Reading a nanobody interface through single mutations

The surface covered by this nanobody was built from several helices, a short strand and neighbouring loops, and it mixed aliphatic and aromatic side chains with a few polar ones. It belonged to an AMP-dependent synthetase/ligase domain-containing protein from the leotiomyceta fungi, and the sequence used may be a single domain of that protein.

Target sequence: MSLLSILSRSRARILRVPRTPFRLLSTLPNTHIFRALQSHDPDSLAVVHSMSERSFTYGSLIGDVVRAKDDLARKAAKGQGTLAGERVAFLAENSYDYVVTMLAIFASDAIALPLSPAFPTGELKYILDNSQAKMLLATEKYSDKAMEILRQGLEHDPIFNVRNKLEGTRGEPVTLTDLDKPSTGGMMLYTSGTTNRPASPSTE

Starting nanobody: EVQLVESGGGLVQAGGSLRLSCAASGSTQVIIIVGWYRQAPGKQRVVVASIIADILLLYSNSVKGRFTISRDNAKNTVYLQMNSLKPEDTAVYYCWLILANLAEYWGQGTQVTVSS

Structure prediction before any mutation:
């Protein structure tokens, strides 16, 4: 077949893609955060400050972040877009799962918008509408609260996804990829008692 | 403009302890990541310890079990308690942070010297 003769050049698909097998590489942006994480020994323990008492390695943290980033990208593509520069809201308890979710949003060049589980659903609805969040993530613990907010009817329906509790699975080695344009990501915060003001992103 | 001021460095005998402090001023933005790096003579600057989102504490293998990172959010200060110090811990120690806009800031460094 003539297609086989073309592939026999052994120059695997270089016309459109990198020389390495692109789909086999786990990647994260070459930013200060991910460089810092990469500098730790992957077998060493990461300590969770929360009451969960679970222990994870640096390798499992990196692997879980890459898998979460890739999963968010797939979900955003089904919603006909990308996450770069977009707000990704999340409802999560203080946990390893919180940190992985936040880092995956940063790895997507997106704006992390943590939602306080202590806020009433009406306040969370306001925050989601005001921020125009593209995506809403909830841990299993808060999936019912997230669904209640969505049932109230938002002005802009976010892509909704429930995040499964992470077990700390080791990932493949990760390559840091240089950004070809300035980062558009960050963190956006809303505070209790101040949500009645017209809100802008803040660091409270 | 954010300013980081380290203190608590100095000369100490092997087996001793020091507590480094880093006071942050000049920003109302939330600090997402804080940490300590060190640079030994002739070596690259490497991470020692960090706190992510006030939840996850990370330590390099060379200091785990001996060093403890902590922060006091009310004082906007991060600490590094260094116990069981070794001559290999001799370095300039730098405070480092990342704000909610993902901007990175460094302190000027404080010298730690551990004599045998």

Residues were numbered sequentially along each chain, with no antibody numbering scheme. Every structure and outcome here was a computed prediction, and none was measured at the bench.

In the starting model, the binder's CDR2 loop ran alongside the target's strand, making backbone hydrogen bonds to Val47 and His49. CDR1 lay against the target's Ile33, Met102, Phe106, Met187 and Leu189. CDR3 reached the helix bearing the target's His32 and hydrogen-bonded to the backbone of its Met187. Each variant added one mutation to the best design so far, initially the starting nanobody.

The first mutation was I31T, in CDR1, and predicted affinity was maintained. Neither isoleucine nor threonine made steady contact with the target, which probably explained why a more polar side chain was tolerated. Elsewhere, the binder's Leu58 traded contact with the target's Tyr58 for contact with His40. The starting design was kept.

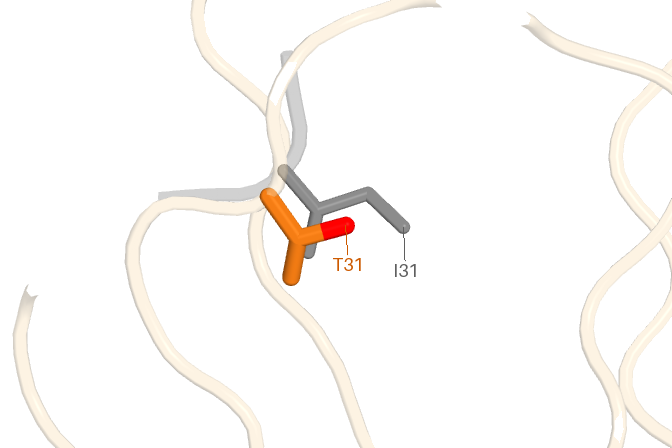
The binder's I31T mutation, with the old side chain in gray and the new one in orange, and no target residue (blue in these close-ups) near enough to be drawn. Here and below, any dashes link polar atoms that lie close in one sampled model; the text counts only contacts that most of the models share.

In terms of predicted binding, A53G in CDR2 made the binder inferior to the best design so far. The methyl group of Ala53 had rested on the target's Met102, whereas glycine had no steady contact. Losing that small hydrophobic contact was a likely cause, and glycine may also have loosened the loop. Alanine stayed.

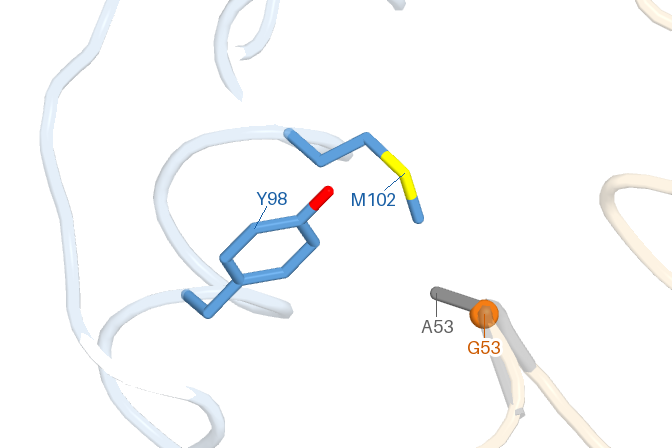
The binder's A53G mutation beside the target's Tyr98 and Met102.

Under W96V, at the base of CDR3, computed affinity held steady. The tryptophan had touched the target's Ala36, which the much shorter valine did not reach, and a hydrogen bond appeared between the binder's Asn61 and the target's Ser44. Either the ring contributed little or the new bond made up for it. With no gain, the mutation was not carried forward.

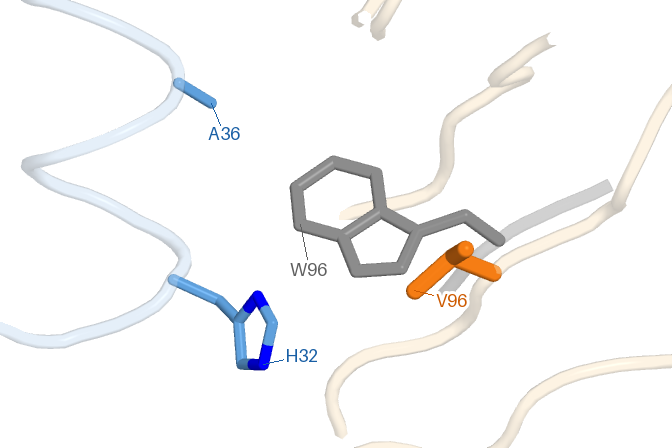
The binder's W96V mutation beside the target's His32 and Ala36.

In the modelled complex, the CDR3 variant I98V bound less favorably than the best design so far. Valine, one carbon smaller, still met the target's Ile33 as isoleucine had. However, the binder's Ile32 lost contact with the target's Met102, while its Ala53 gained contact with the target's Tyr98. The extra carbon may have helped to seat the neighbouring CDR1 loop, so that its removal was felt nearby. Isoleucine was retained.

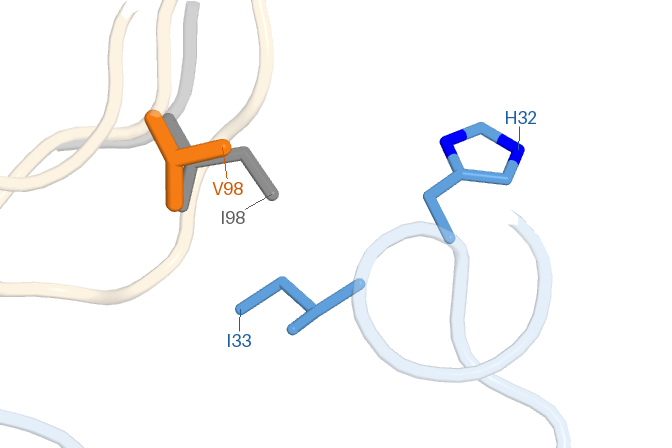
The binder's I98V mutation beside the target's His32 and Ile33.

For the N101R variant, also in CDR3, binding was expected to be on par with the best design so far. Asparagine had no steady partner, but the long arginine reached Thr203 and Glu204 at the end of the target chain. The binder's Val47 also picked up the target's Ser39, and its Ala53 the target's Tyr98. Chain ends are often mobile and exposed to water, which may be why the added contacts brought no benefit. The starting design remained the reference.

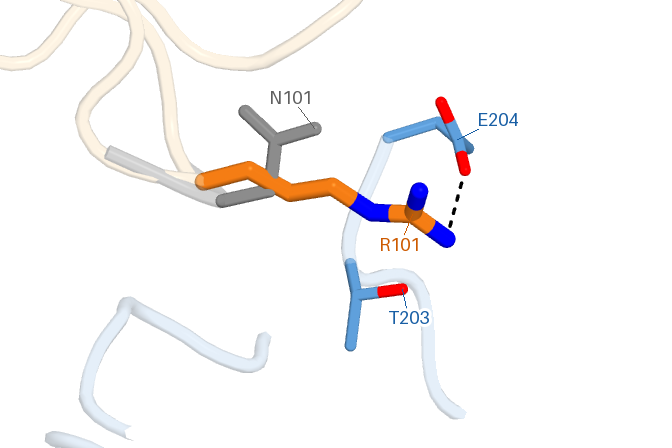
The binder's N101R mutation beside the target's Thr203 and Glu204.

With I55F in CDR2, predicted affinity worsened greatly. Ile55 had lain against the target's Asn94, Ser95, Tyr98 and Val99, with its backbone hydrogen-bonded to His49. Phenylalanine lost both Val99 and that bond. The backbone bond from the binder's Leu57 to the target's Val47 went too, as did the contacts of the binder's Leu56 with Val48 and Trp96 with Ala36, although Ala53 gained the target's Tyr98. Backbone pairing needs close, well-aligned chains, and the bulky ring seemed to have levered CDR2 away from the strand. The mutation was discarded.

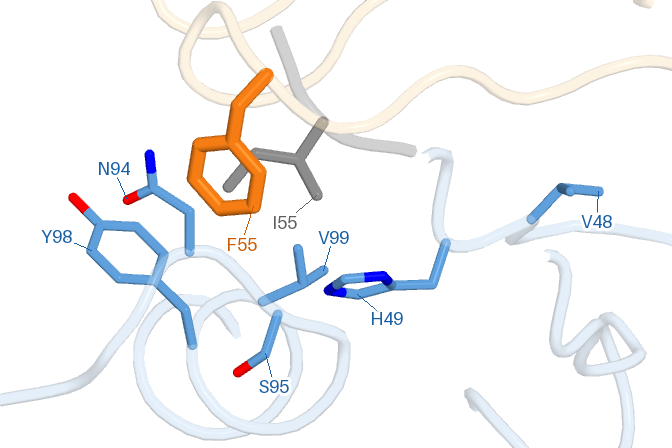
The binder's I55F mutation among the target's Val48, His49, Asn94, Ser95, Tyr98 and Val99.

I52D, in the same loop, made the binder far inferior in predicted binding. Ile52 had sat against the target's Val99, and with aspartate the binder could not be placed on the target with any confidence. There were therefore no reliable new contacts to read. A plausible reason was the cost of stripping water from a charged group and burying it against a nonpolar surface. Ile52 was kept.

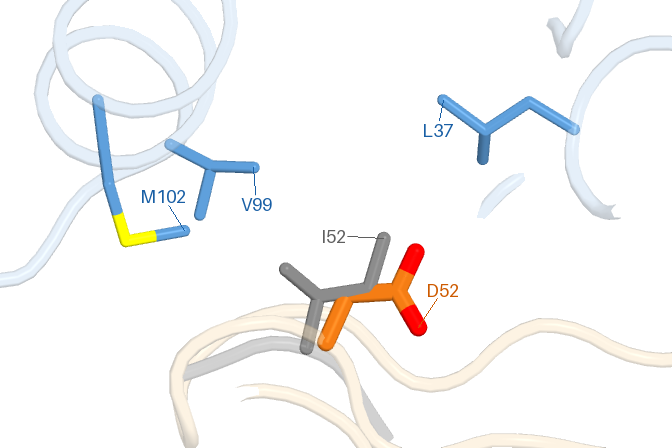
The binder's I52D mutation, laid onto the earlier design's pose, near the target's Leu37, Val99 and Met102.

Under N101S in CDR3, computed affinity went up. Where asparagine had made no steady contact, serine only grazed the target's Pro201 and Ser202. The binder's Ala53 gained the target's Tyr98, but that had also happened with arginine here, to no advantage. The contacts did not really explain the improvement, though a small side chain may have suited the shape of the loop. This variant became the best design so far, and later variants carried Ser101.

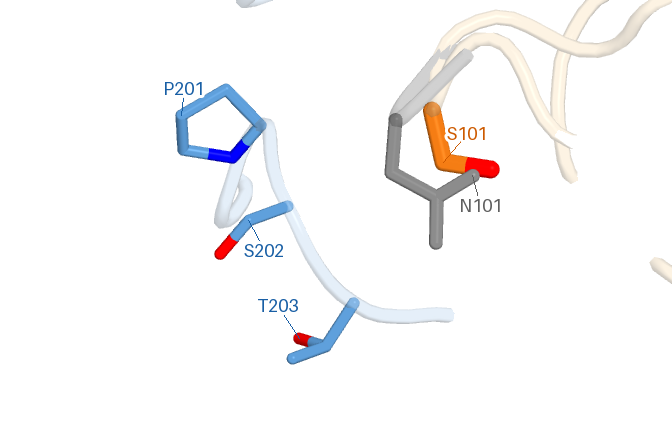
The binder's N101S mutation beside the target's Pro201, Ser202 and Thr203.

In the modelled complex, the CDR2 variant L56V bound far less favorably than the best design so far. Leu56 had filled a hydrophobic pocket between strand and helices, lined by the target's Ala46, Val47, Val48, Leu61 and Val99. Valine kept only Val99, and the binder's Ala53 slipped off the target's Tyr98. Being shorter and branched close to the backbone, valine probably left much of the pocket empty. Leucine stayed.

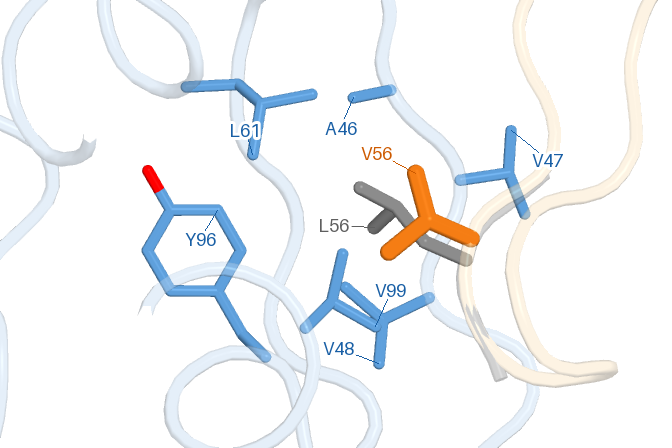
The binder's L56V mutation among the target's Ala46, Val47, Val48, Leu61, Tyr96 and Val99.

For the neighbouring L57A variant, expected binding matched that of the best design so far. Alanine gave up leucine's contact with the target's His49 but preserved the backbone hydrogen bond to Val47, and the binder's Ser50 formed a hydrogen bond with the target's His40. This position appeared to work mainly through its main chain. Adjacent side chains on a strand point in opposite directions, so neighbours can differ sharply in their tolerance. The mutation was not adopted.

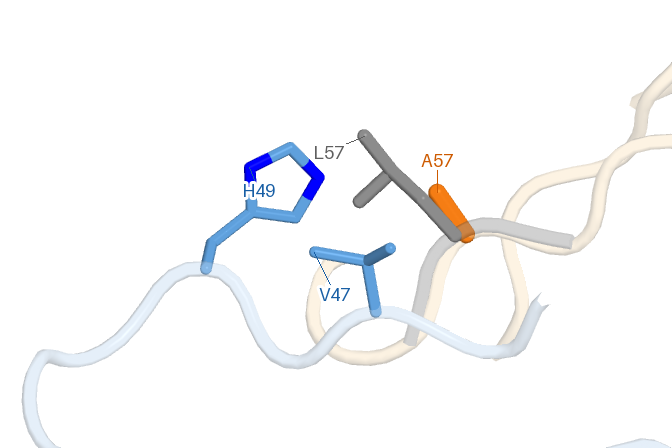
The binder's L57A mutation beside the target's Val47 and His49.

The next mutation was L56F in CDR2, and predicted affinity fell steeply. Like leucine, phenylalanine touched the target's Ala46, Val48, Leu61 and Val99, but it exchanged Val47 for Tyr96. The binder's Ile98 also lost a contact with the target's His32. The contacts alone looked much as before and did not account for so large a drop. Taken with L56V, the result suggested a pocket that selected for size and shape, with valine too short and a flat ring too bulky. Leu56 was again retained.

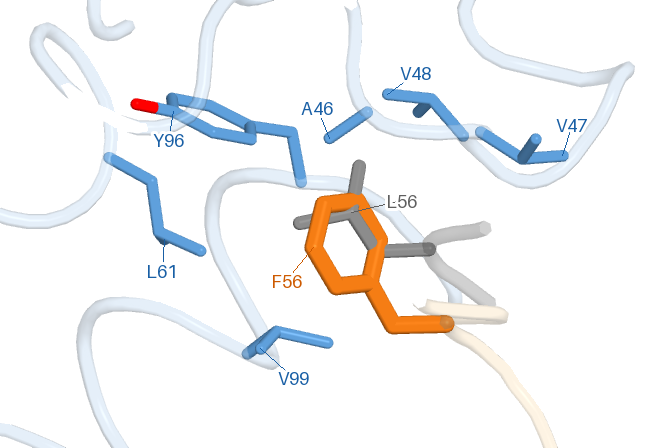
The binder's L56F mutation among the target's Ala46, Val47, Val48, Leu61, Tyr96 and Val99.

As far as modelled binding went, I32W in CDR1 left the binder far behind the best design so far. Ile32 had nestled against the target's Met102, Phe106 and Met187, whereas the tryptophan variant yielded no trustworthy binding arrangement. The indole ring was hydrophobic enough for such neighbours but was presumably too large to fit among them. It was not carried forward.

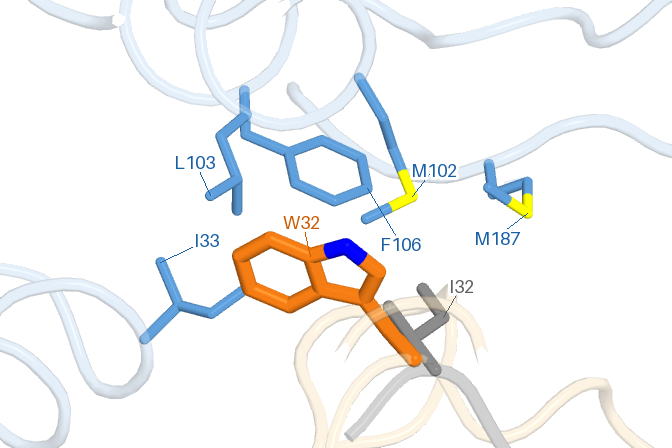
The binder's I32W mutation, laid onto the earlier design's pose, near the target's Ile33, Met102, Leu103, Phe106 and Met187.

Under L58H in CDR2, predicted affinity rose. Leucine had touched the target's His40 and Ala46. Histidine kept His40, exchanged Ala46 for the target's Tyr58, and hydrogen-bonded to the backbone of Leu45. A histidine ring can lie against aromatic neighbours while satisfying a backbone polar group, which leucine's side chain cannot do. That combination probably outweighed the contacts lost elsewhere, between the binder's Ala53 and the target's Tyr98 and between its Ile98 and the target's His32. This variant, with His58 and Ser101, became the best design so far.

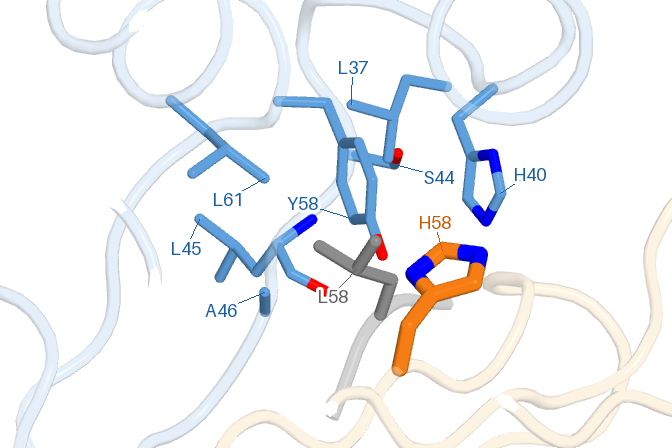
The binder's L58H mutation among the target's Leu37, His40, Ser44, Leu45, Ala46, Tyr58 and Leu61.

In the modelled complex, the CDR1 variant I33Y bound about as favorably as the best design so far. The binder's isoleucine had touched only the target's Ile33, and tyrosine extended to Ala36 and Leu37 as well. The binder's Tyr37 and Ser50 formed hydrogen bonds with the target's Ser39 and His40, respectively, and its Ile98 regained His32. There was evidently room for a ring, but the contacts did not reveal why these additions earned nothing. Isoleucine stayed.

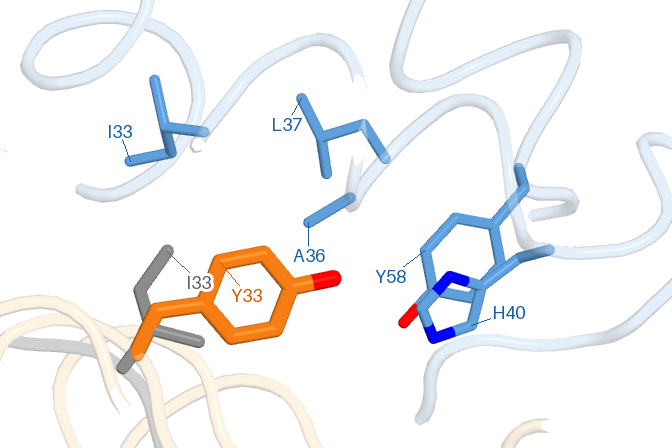
The binder's I33Y mutation among the target's Ile33, Ala36, Leu37, His40 and Tyr58.

For the I32V variant in CDR1, binding was expected to equal that of the best design so far. Valine held on to the target's Met102 and Phe106 and gave up only Met187. Set beside the tryptophan result, this suggested a site that tolerated slight trimming much better than a large increase in bulk. The mutation was not adopted.

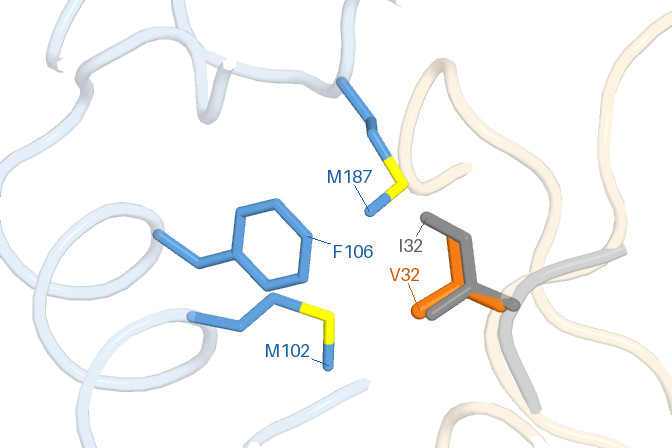
The binder's I32V mutation beside the target's Met102, Phe106 and Met187.

The best design overall thus carried N101S and L58H. Its interface was modelled with confidence, and its predicted binding was far better than that of the starting nanobody.

Final nanobody: EVQLVESGGGLVQAGGSLRLSCAASGSTQVIIIVGWYRQAPGKQRVVVASIIADILLHYSNSVKGRFTISRDNAKNTVYLQMNSLKPEDTAVYYCWLILASLAEYWGQGTQVTVSS

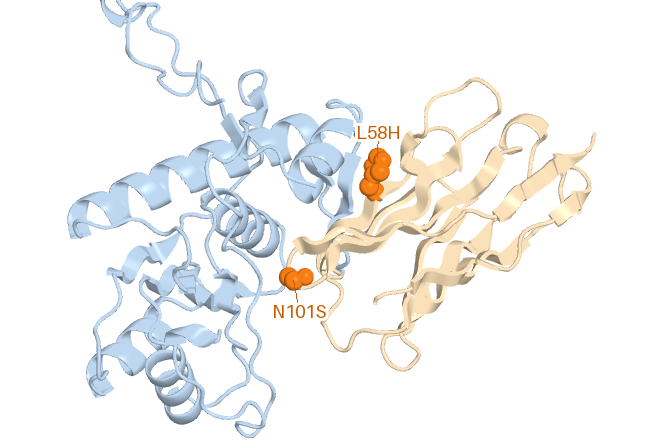
The final complex, with the target in pale blue, the binder in pale orange and the side chains that differ from the start as orange spheres.

On this target, the predictions favored a binder anchored by CDR2, with backbone bonds to the target's Val47 and His49 and closely fitted aliphatic side chains around them. The binder's Leu56 suited the pocket at the target's Ala46, Val48, Leu61 and Val99, its Ile52 and Ile55 covered Val99, and its Ala53 supplied a methyl group to Met102. At the end of the strand, binder position 58 did better with histidine, which offered both a ring and a hydrogen bond. Beyond CDR2, the models favored isoleucine or valine at binder position 32, isoleucine over valine at 98 and, for unclear reasons, serine at 101.

Binder positions 31, 33, 57 and 96 each accepted the substitution tried, without a predicted gain. The changes to avoid were large rings at 32, 55 and 56, a negative charge at 52, and smaller side chains at 53, 56 and 98. Throughout, the predictions rewarded fit in the hydrophobic core and intact backbone pairing more reliably than simply touching more of the target.